# Varying a nanobody against a GNAT domain protein

The target was an acetyltransferase (GNAT) domain-containing protein from Haloferacaceae.

Target sequence: MGTSHDADVRPATGGDLVAVMRLLDAAVLEADAAVVSDRIDEGAVLVADGDGRVVGALVLDADADTAHVDAVAVQTERRGRGIGSALVEAAAASVDGDLTAEFDERVRPFYESLGFDVSAADENSENSDRTRLRGRLRGSR

Starting nanobody binder, numbered sequentially along the chain: QVQLVESGGGLVQVGGSLRLSCVVSGSGVSFLLIGWYRQAPGKRREMVADIYWNGIAKYAGSVKGRFTISRDNAKKTSYLQMNNVKPEDTGVYYCRLRRKESYWGQGTQVTVSS

A model of the two together, with the target as the first chain:
Amino acid sequence: MGTSHDADVRPATGGDLVAVMRLLDAAVLEADAAVVSDRIDEGAVLVADGDGRVVGALVLDADADTAHVDAVAVQTERRGRGIGSALVEAAAASVDGDLTAEFDERVRPFYESLGFDVSAADENSENSDRTRLRGRLRGSR
Amino acid sequence: QVQLVESGGGLVQVGGSLRLSCVVSGSGVSFLLIGWYRQAPGKRREMVADIYWNGIAKYAGSVKGRFTISRDNAKKTSYLQMNNVKPEDTGVYYCRLRRKESYWGQGTQVTVSS
Repeated sequence: MGTSHDADVRPATGGDLVAVMRLLDAAVLEADAAVVSDRIDEGAVLVADGDGRVVGALVLDADADTAHVDAVAVQTERRGRGIGSALVEAAAASVDGDLTAEFDERVRPFYESLGFDVSAADENSENSDRTRLRGRLRGSR
Repeated sequence: QVQLVESGGGLVQVGGSLRLSCVVSGSGVSFLLIGWYRQAPGKRREMVADIYWNGIAKYAGSVKGRFTISRDNAKKTSYLQMNNVKPEDTGVYYCRLRRKESYWGQGTQVTVSS
């Protein structure tokens, strides 16, 4: 809830697809519109709605044994106002069990501040030169 | 393994009310978007109502104002309150947990009699 009282977290609907894809693209996140559309249909995409505008989005993969955050994006001029935290907190509240994410070193402080336990990711995936990290947020027991 | 079990179906008079329940069981399954569908004899299965994890609901036009979908996240249960039922509401009611491959219950029969 921080300082962003204007932005409410809600599930995305089909009408949000374009806005979600724009946010992901602006954050330089690779995303397939067909996959995101499917996730919207599953109830697995969350958006932050500020006065009728989608100002943040989070995409979940809920098919795995543990729900995974595939992407989090917040409109550039709205960053640092707790919107990303609100999205992740809502995602954690919406799933049963733990929540995982993979990210590079630059965003580690964000996930640590939310209580994720961070470790090295699988080295054989994509890696070349970048440090990849895995975070896990434990669910209520 | 995920299982959905519907209950509460039966015979109801036109204008009456009936409450259906759907219990979702299985560990590690996110209870994000669950819905109710129905199938009348000889017709395709049709959406009746959906409800998201935060309680936002959507309804088919034919039931809006008469049916209310709700959920209890702690019990992983969805309810469908059917009020002012009509003969066209007769059918087998199924709950559906929306995933890449959706999970369906076995269905519960609702029969509206005059």

All structures and binding outcomes here were predicted by computation, and none was measured.

## 1. Asn54 to His

The complex with the binder bearing Asn54 to His was predicted to be far looser than the starting one. Asn54, in the binder's CDR2 loop, had rested against target Pro11. The larger histidine may have fitted poorly there, but the variant could not be placed reliably on the target.

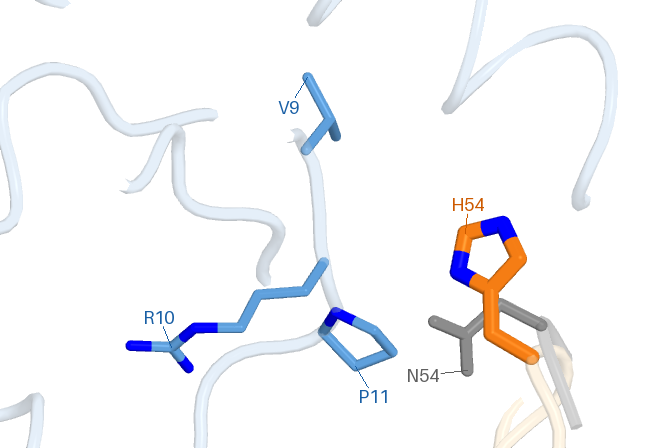
Binder Asn54 (gray) to His (orange), with target Val9, Arg10 and Pro11 in blue. In every panel, a dashed line is a polar contact in that particular model; some don't hold up in repeat predictions, and the text doesn't count them.

## 2. Trp53 to Asn

The computed verdict on Trp53 to Asn was much weaker binding. The binder's tryptophan had spanned target Arg10, Pro11 and Leu46 on strands and Ser94 on a helix. No dependable binding arrangement emerged, perhaps because a small amide could not cover that partly nonpolar surface.

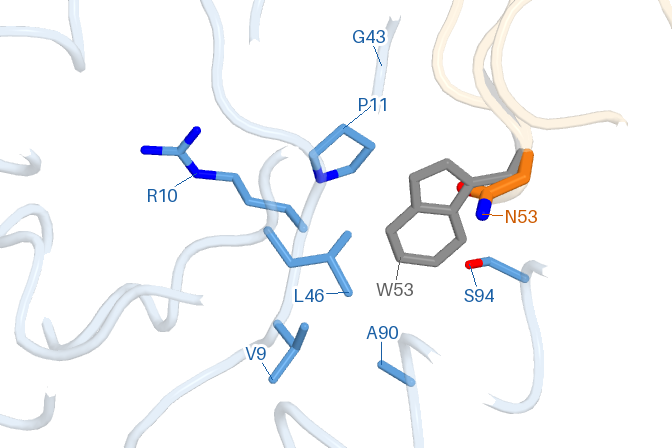
Trp53 to Asn, with target Arg10, Pro11, Leu46 and Ser94.

## 3. Trp53 to Arg

Once Trp53 was changed to Arg, the predicted interaction was severely undermined. Arginine is long but charged and lacks tryptophan's broad rings. Its contacts were uncertain, though the result suggested that length alone could not replace the packing against target Pro11 and Leu46.

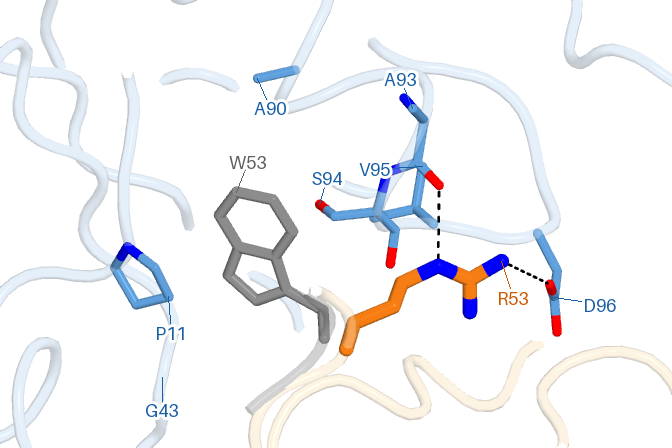
Trp53 to Arg, with target Pro11, Gly43 and Ser94.

## 4. Arg98 to His

With Arg98 to His, the modelled complex seemed more tightly bound, and this variant replaced the start as the working design. In the binder's CDR3, arginine had only grazed target Asp41 and Glu42, whereas histidine packed against Glu42. The compact ring may have sat better on this helix, although binder Lys100 lost its packing against target Asp63.

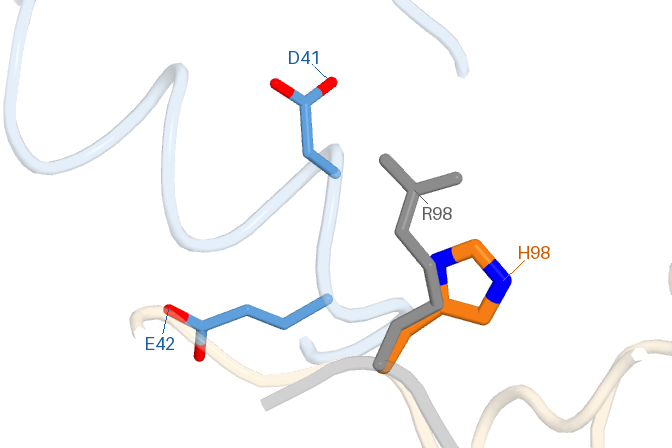
Arg98 to His, with target Asp41 and Glu42.

## 5. Ile56 to Tyr

The binder bearing Ile56 to Tyr was expected to bind about as tightly as the working design, which kept Ile56. Isoleucine had brushed target Pro11, and tyrosine merely brushed target Thr13, so the ring apparently added little.

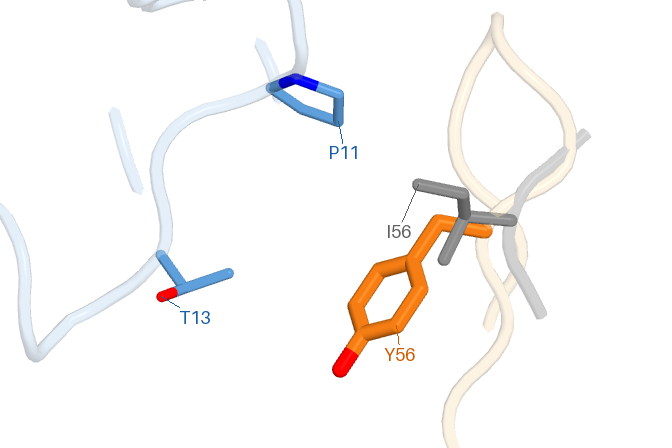
Ile56 to Tyr, with target Pro11 and Thr13.

## 6. Leu33 to Gly

For Leu33 to Gly, predicted binding worsened sharply, and the binder's placement became uncertain. This CDR1 leucine had lain against target Glu42 and Gly43. Glycine removes the side chain and frees the backbone, and either effect could have mattered.

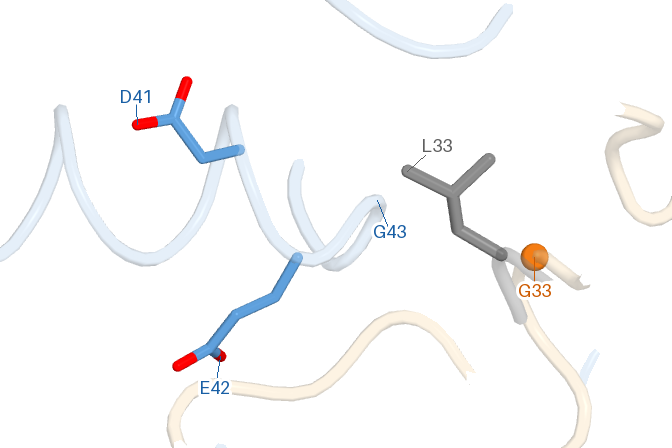
Leu33 to Gly, with target Asp41, Glu42 and Gly43.

## 7. Trp53 to Leu

Changing Trp53 to Leu greatly weakened the computed interaction. Tryptophan had covered target Pro11, Leu46 and Ser94, while leucine kept only Ser94. Together with the asparagine and arginine variants, this suggested that the site needed a broad aromatic surface, beyond simple hydrophobicity.

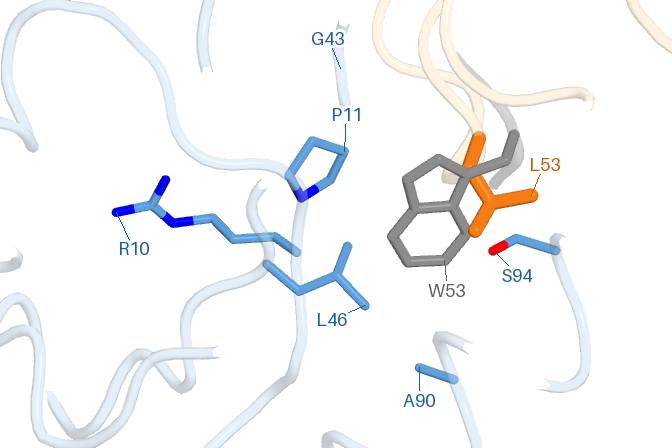
Trp53 to Leu, with target Pro11, Leu46 and Ser94.

## 8. Arg99 to Glu

With Arg99 to Glu, the predicted complex seemed much more loosely bound. Arginine's salt bridge to target Asp63 gave way to faint contact with target Glu42, Ala62 and Asp63, an acidic patch that probably repelled glutamate. Binder Ser30 also lost its packing against target Val95, and binder Lys100 its backbone hydrogen bond to target Glu42.

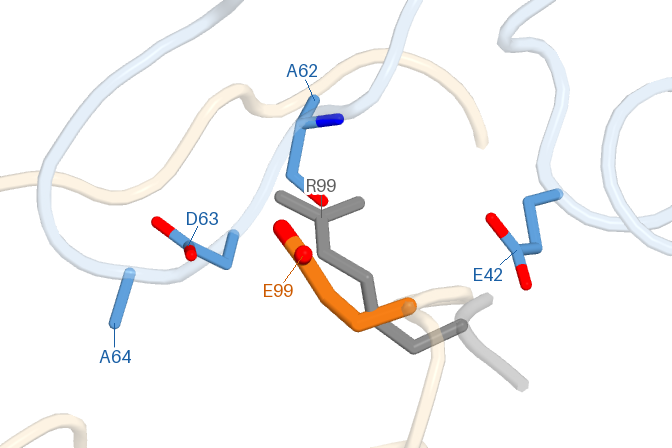
Arg99 to Glu, with target Glu42, Ala62 and Asp63.

## 9. Tyr52 to Ser

The complex carrying Tyr52 to Ser was predicted to be far looser than the working design's. Tyrosine had bridged target Pro11 and Gly43, but serine reached only Pro11. That shorter reach probably outweighed the renewed packing of binder Lys100 against target Asp63.

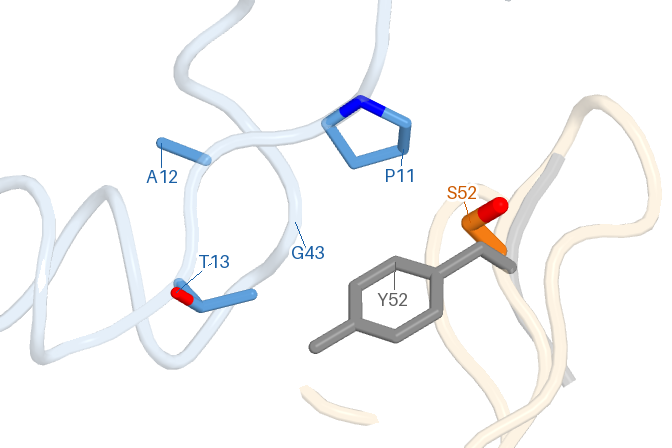
Tyr52 to Ser, with target Pro11 and Gly43.

## 10. Tyr52 to Leu

The verdict on Tyr52 to Leu was a large drop in predicted binding. With no trustworthy placement, the cause remained open, but branched leucine may have been a poor replacement for a flat ring against target Pro11 and Gly43.

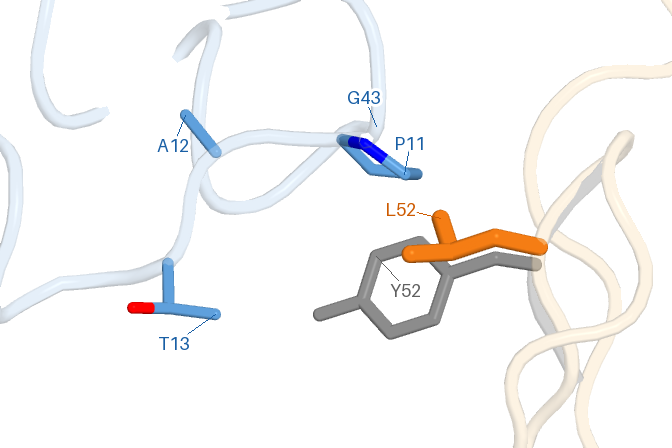
Tyr52 to Leu, with target Pro11, Ala12, Thr13 and Gly43.

## 11. Tyr52 to Arg and Arg99 to Asn

Once Tyr52 to Arg and Arg99 to Asn were made, the modelled interaction was badly undermined, with no reliable bound arrangement. The binder gave up both its ring against target Pro11 and Gly43 and the charge that had paired with target Asp63. Their separate costs could not be told apart.

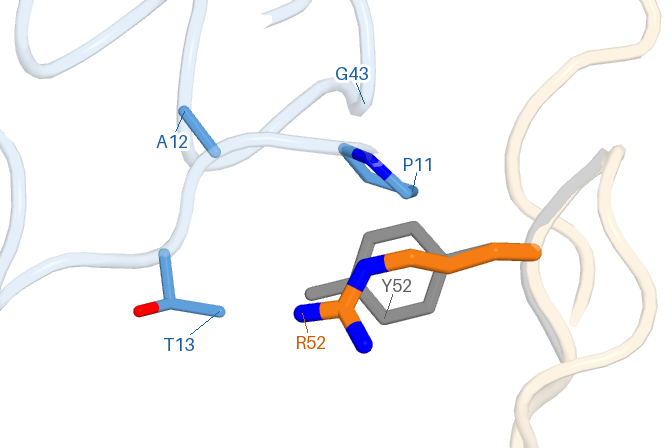
Tyr52 to Arg, overlaid on the earlier design's pose, with target Pro11 and Gly43.

## 12. Tyr52 to Gln

With Tyr52 to Gln, the computed complex seemed far more loosely bound, and its geometry was uncertain. Glutamine can hydrogen bond but, like the other replacements here, has no aromatic ring. That pointed to the ring's packing against target Pro11 and Gly43 as tyrosine's likely contribution.

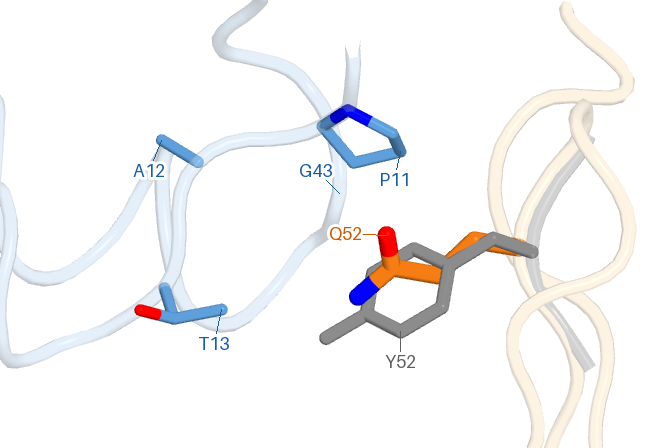
Tyr52 to Gln, with target Pro11, Thr13 and Gly43.

## 13. Gly28 to Ser and Arg99 to Ile

The binder bearing Gly28 to Ser and Arg99 to Ile was predicted to form a tighter complex, and both substitutions entered the working design. Glycine had skimmed target Ala64 and Asp65, whereas serine hydrogen bonded to Asp65 and, backbone to backbone, to Ala64. Isoleucine traded the salt bridge with target Asp63 for packing against Ala62 and Asp63.

Binder Ser27 and Val29 also gained hydrogen bonds to the backbone of target Ala64, and Val29 settled against target Asp65. Binder Ser30 and His98 lost their packing against target Val95 and Glu42, respectively. Closer pairing of CDR1 with this target loop plausibly helped, but neither substitution could be credited alone.

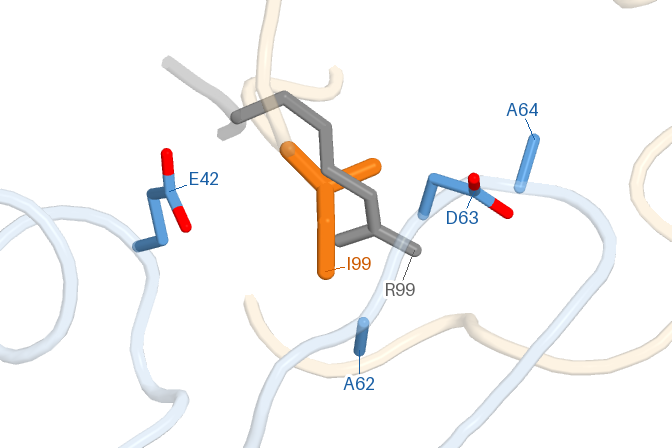
Arg99 to Ile, with target Ala62, Asp63 and Ala64.

## 14. Ile56 to Leu

For Ile56 to Leu, predicted binding held about steady, and Ile56 stayed. Leucine turned a glancing contact with target Pro11 into packing, and binder Lys58 came against target Thr13. These added contacts brought no evident benefit.

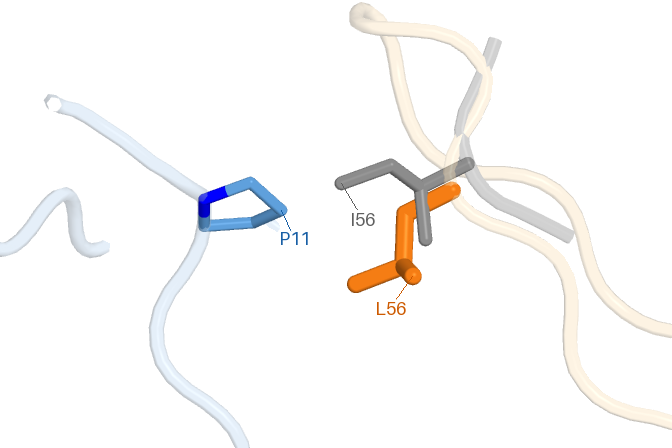
Ile56 to Leu, with target Pro11.

## 15. Ile99 to Met

Changing Ile99 to Met strengthened the predicted interaction, and methionine was carried forward. Packing shifted from target Ala62 and Asp63 to Asp63 and Ala64, perhaps because the flexible, unbranched chain followed the loop more closely.

Binder Ser28 gained a hydrogen bond to the backbone of target Ala64 as binder Ser27 lost its own, and binder Val29 packed against the same alanine. Binder Ser30 exchanged a hydrogen bond for packing at target Asp63, while binder Lys100 lost its backbone hydrogen bond to target Glu42.

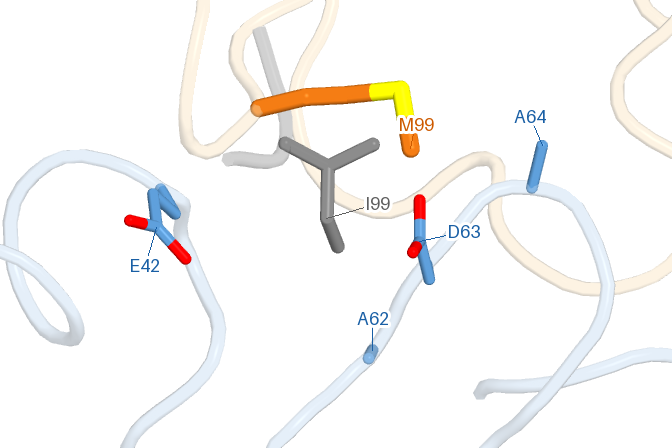
Ile99 to Met, with target Ala62, Asp63 and Ala64.

## 16. Ser30 to Asp and Lys58 to Thr

With Ser30 to Asp and Lys58 to Thr, the modelled complex seemed much looser. Serine had packed against target Asp63, while aspartate only skirted target Ser94, Val95 and Asp96. Threonine lost lysine's slight contact with target Thr13. Repulsion from the target's aspartates was a plausible cause, though neither substitution was tried alone.

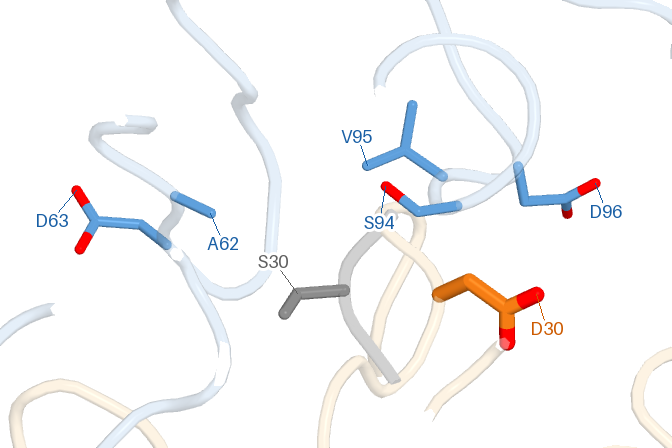
Ser30 to Asp, with target Asp63, Ser94, Val95 and Asp96.

## 17. Ile56 to Thr

The complex carrying Ile56 to Thr was predicted to be about as tight as the working design's, so Ile56 remained. Isoleucine had lightly touched target Arg10 and Pro11, and threonine made no consistent contact. As with tyrosine and leucine, the position appeared to contribute little.

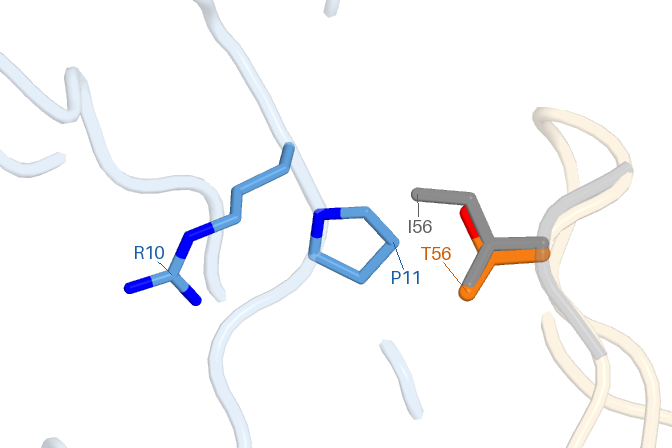
Ile56 to Thr, with target Arg10 and Pro11.

## 18. Ser28 to Tyr

The computed verdict on Ser28 to Tyr was far weaker binding. Tyrosine lay against target Ala64 but lost serine's hydrogen bonds to its backbone. Binder Ser27, Val29 and Ser30 also lost packing against target Ala64, Val95 and Asp63, respectively, suggesting that the bulky ring displaced CDR1.

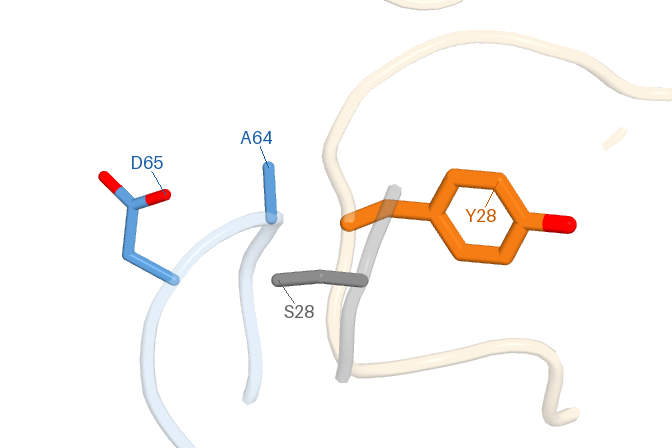
Ser28 to Tyr, with target Ala64 and Asp65.

## The final design and what the target favored

The best design was variant 15, combining Gly28 to Ser, Arg98 to His and Arg99 to Met. It was predicted to bind far better than the start, with a confidently modelled interface.

Final sequence: QVQLVESGGGLVQVGGSLRLSCVVSGSSVSFLLIGWYRQAPGKRREMVADIYWNGIAKYAGSVKGRFTISRDNAKKTSYLQMNNVKPEDTGVYYCRLHMKESYWGQGTQVTVSS

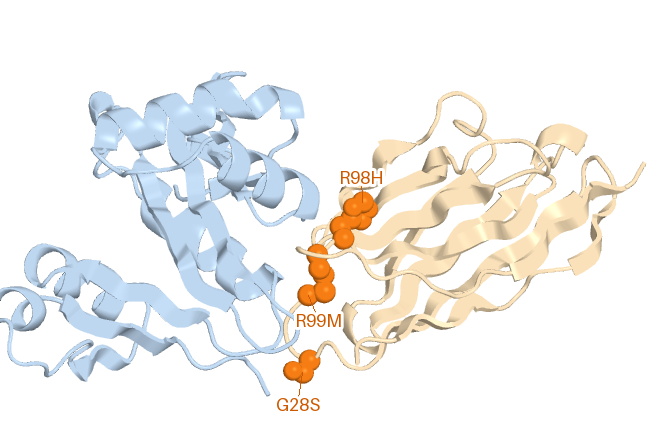
The final complex, with the target pale blue, the binder pale orange and side chains differing from the start as orange spheres.

The predictions favored aromatic side chains at binder positions 52 and 53: tyrosine across target Pro11 and Gly43, and tryptophan across target Pro11, Leu46 and Ser94. Beside them, they favored keeping the binder's small Asn54 against target Pro11 and its nonpolar Leu33 against target Glu42 and Gly43. Histidine was preferred to arginine at binder position 98, beside target Glu42.

Along the target loop from Ala62 to Asp65, the best predicted combination was a small, hydrogen-bonding serine at binder position 28 and a flexible, nonpolar methionine at 99. Binder Val29 and Leu32 added packing, and binder Lys76 and Lys100 formed salt bridges with target Asp96 and Asp61, respectively, but these positions were never varied.

Binder position 56 tolerated every substitution tried. The predictions argued against removing the binder's rings at 52 or 53, stripping the side chain at 33, placing tyrosine at 28 or histidine at 54, and adding negative charge at 99 or, less certainly, at 30.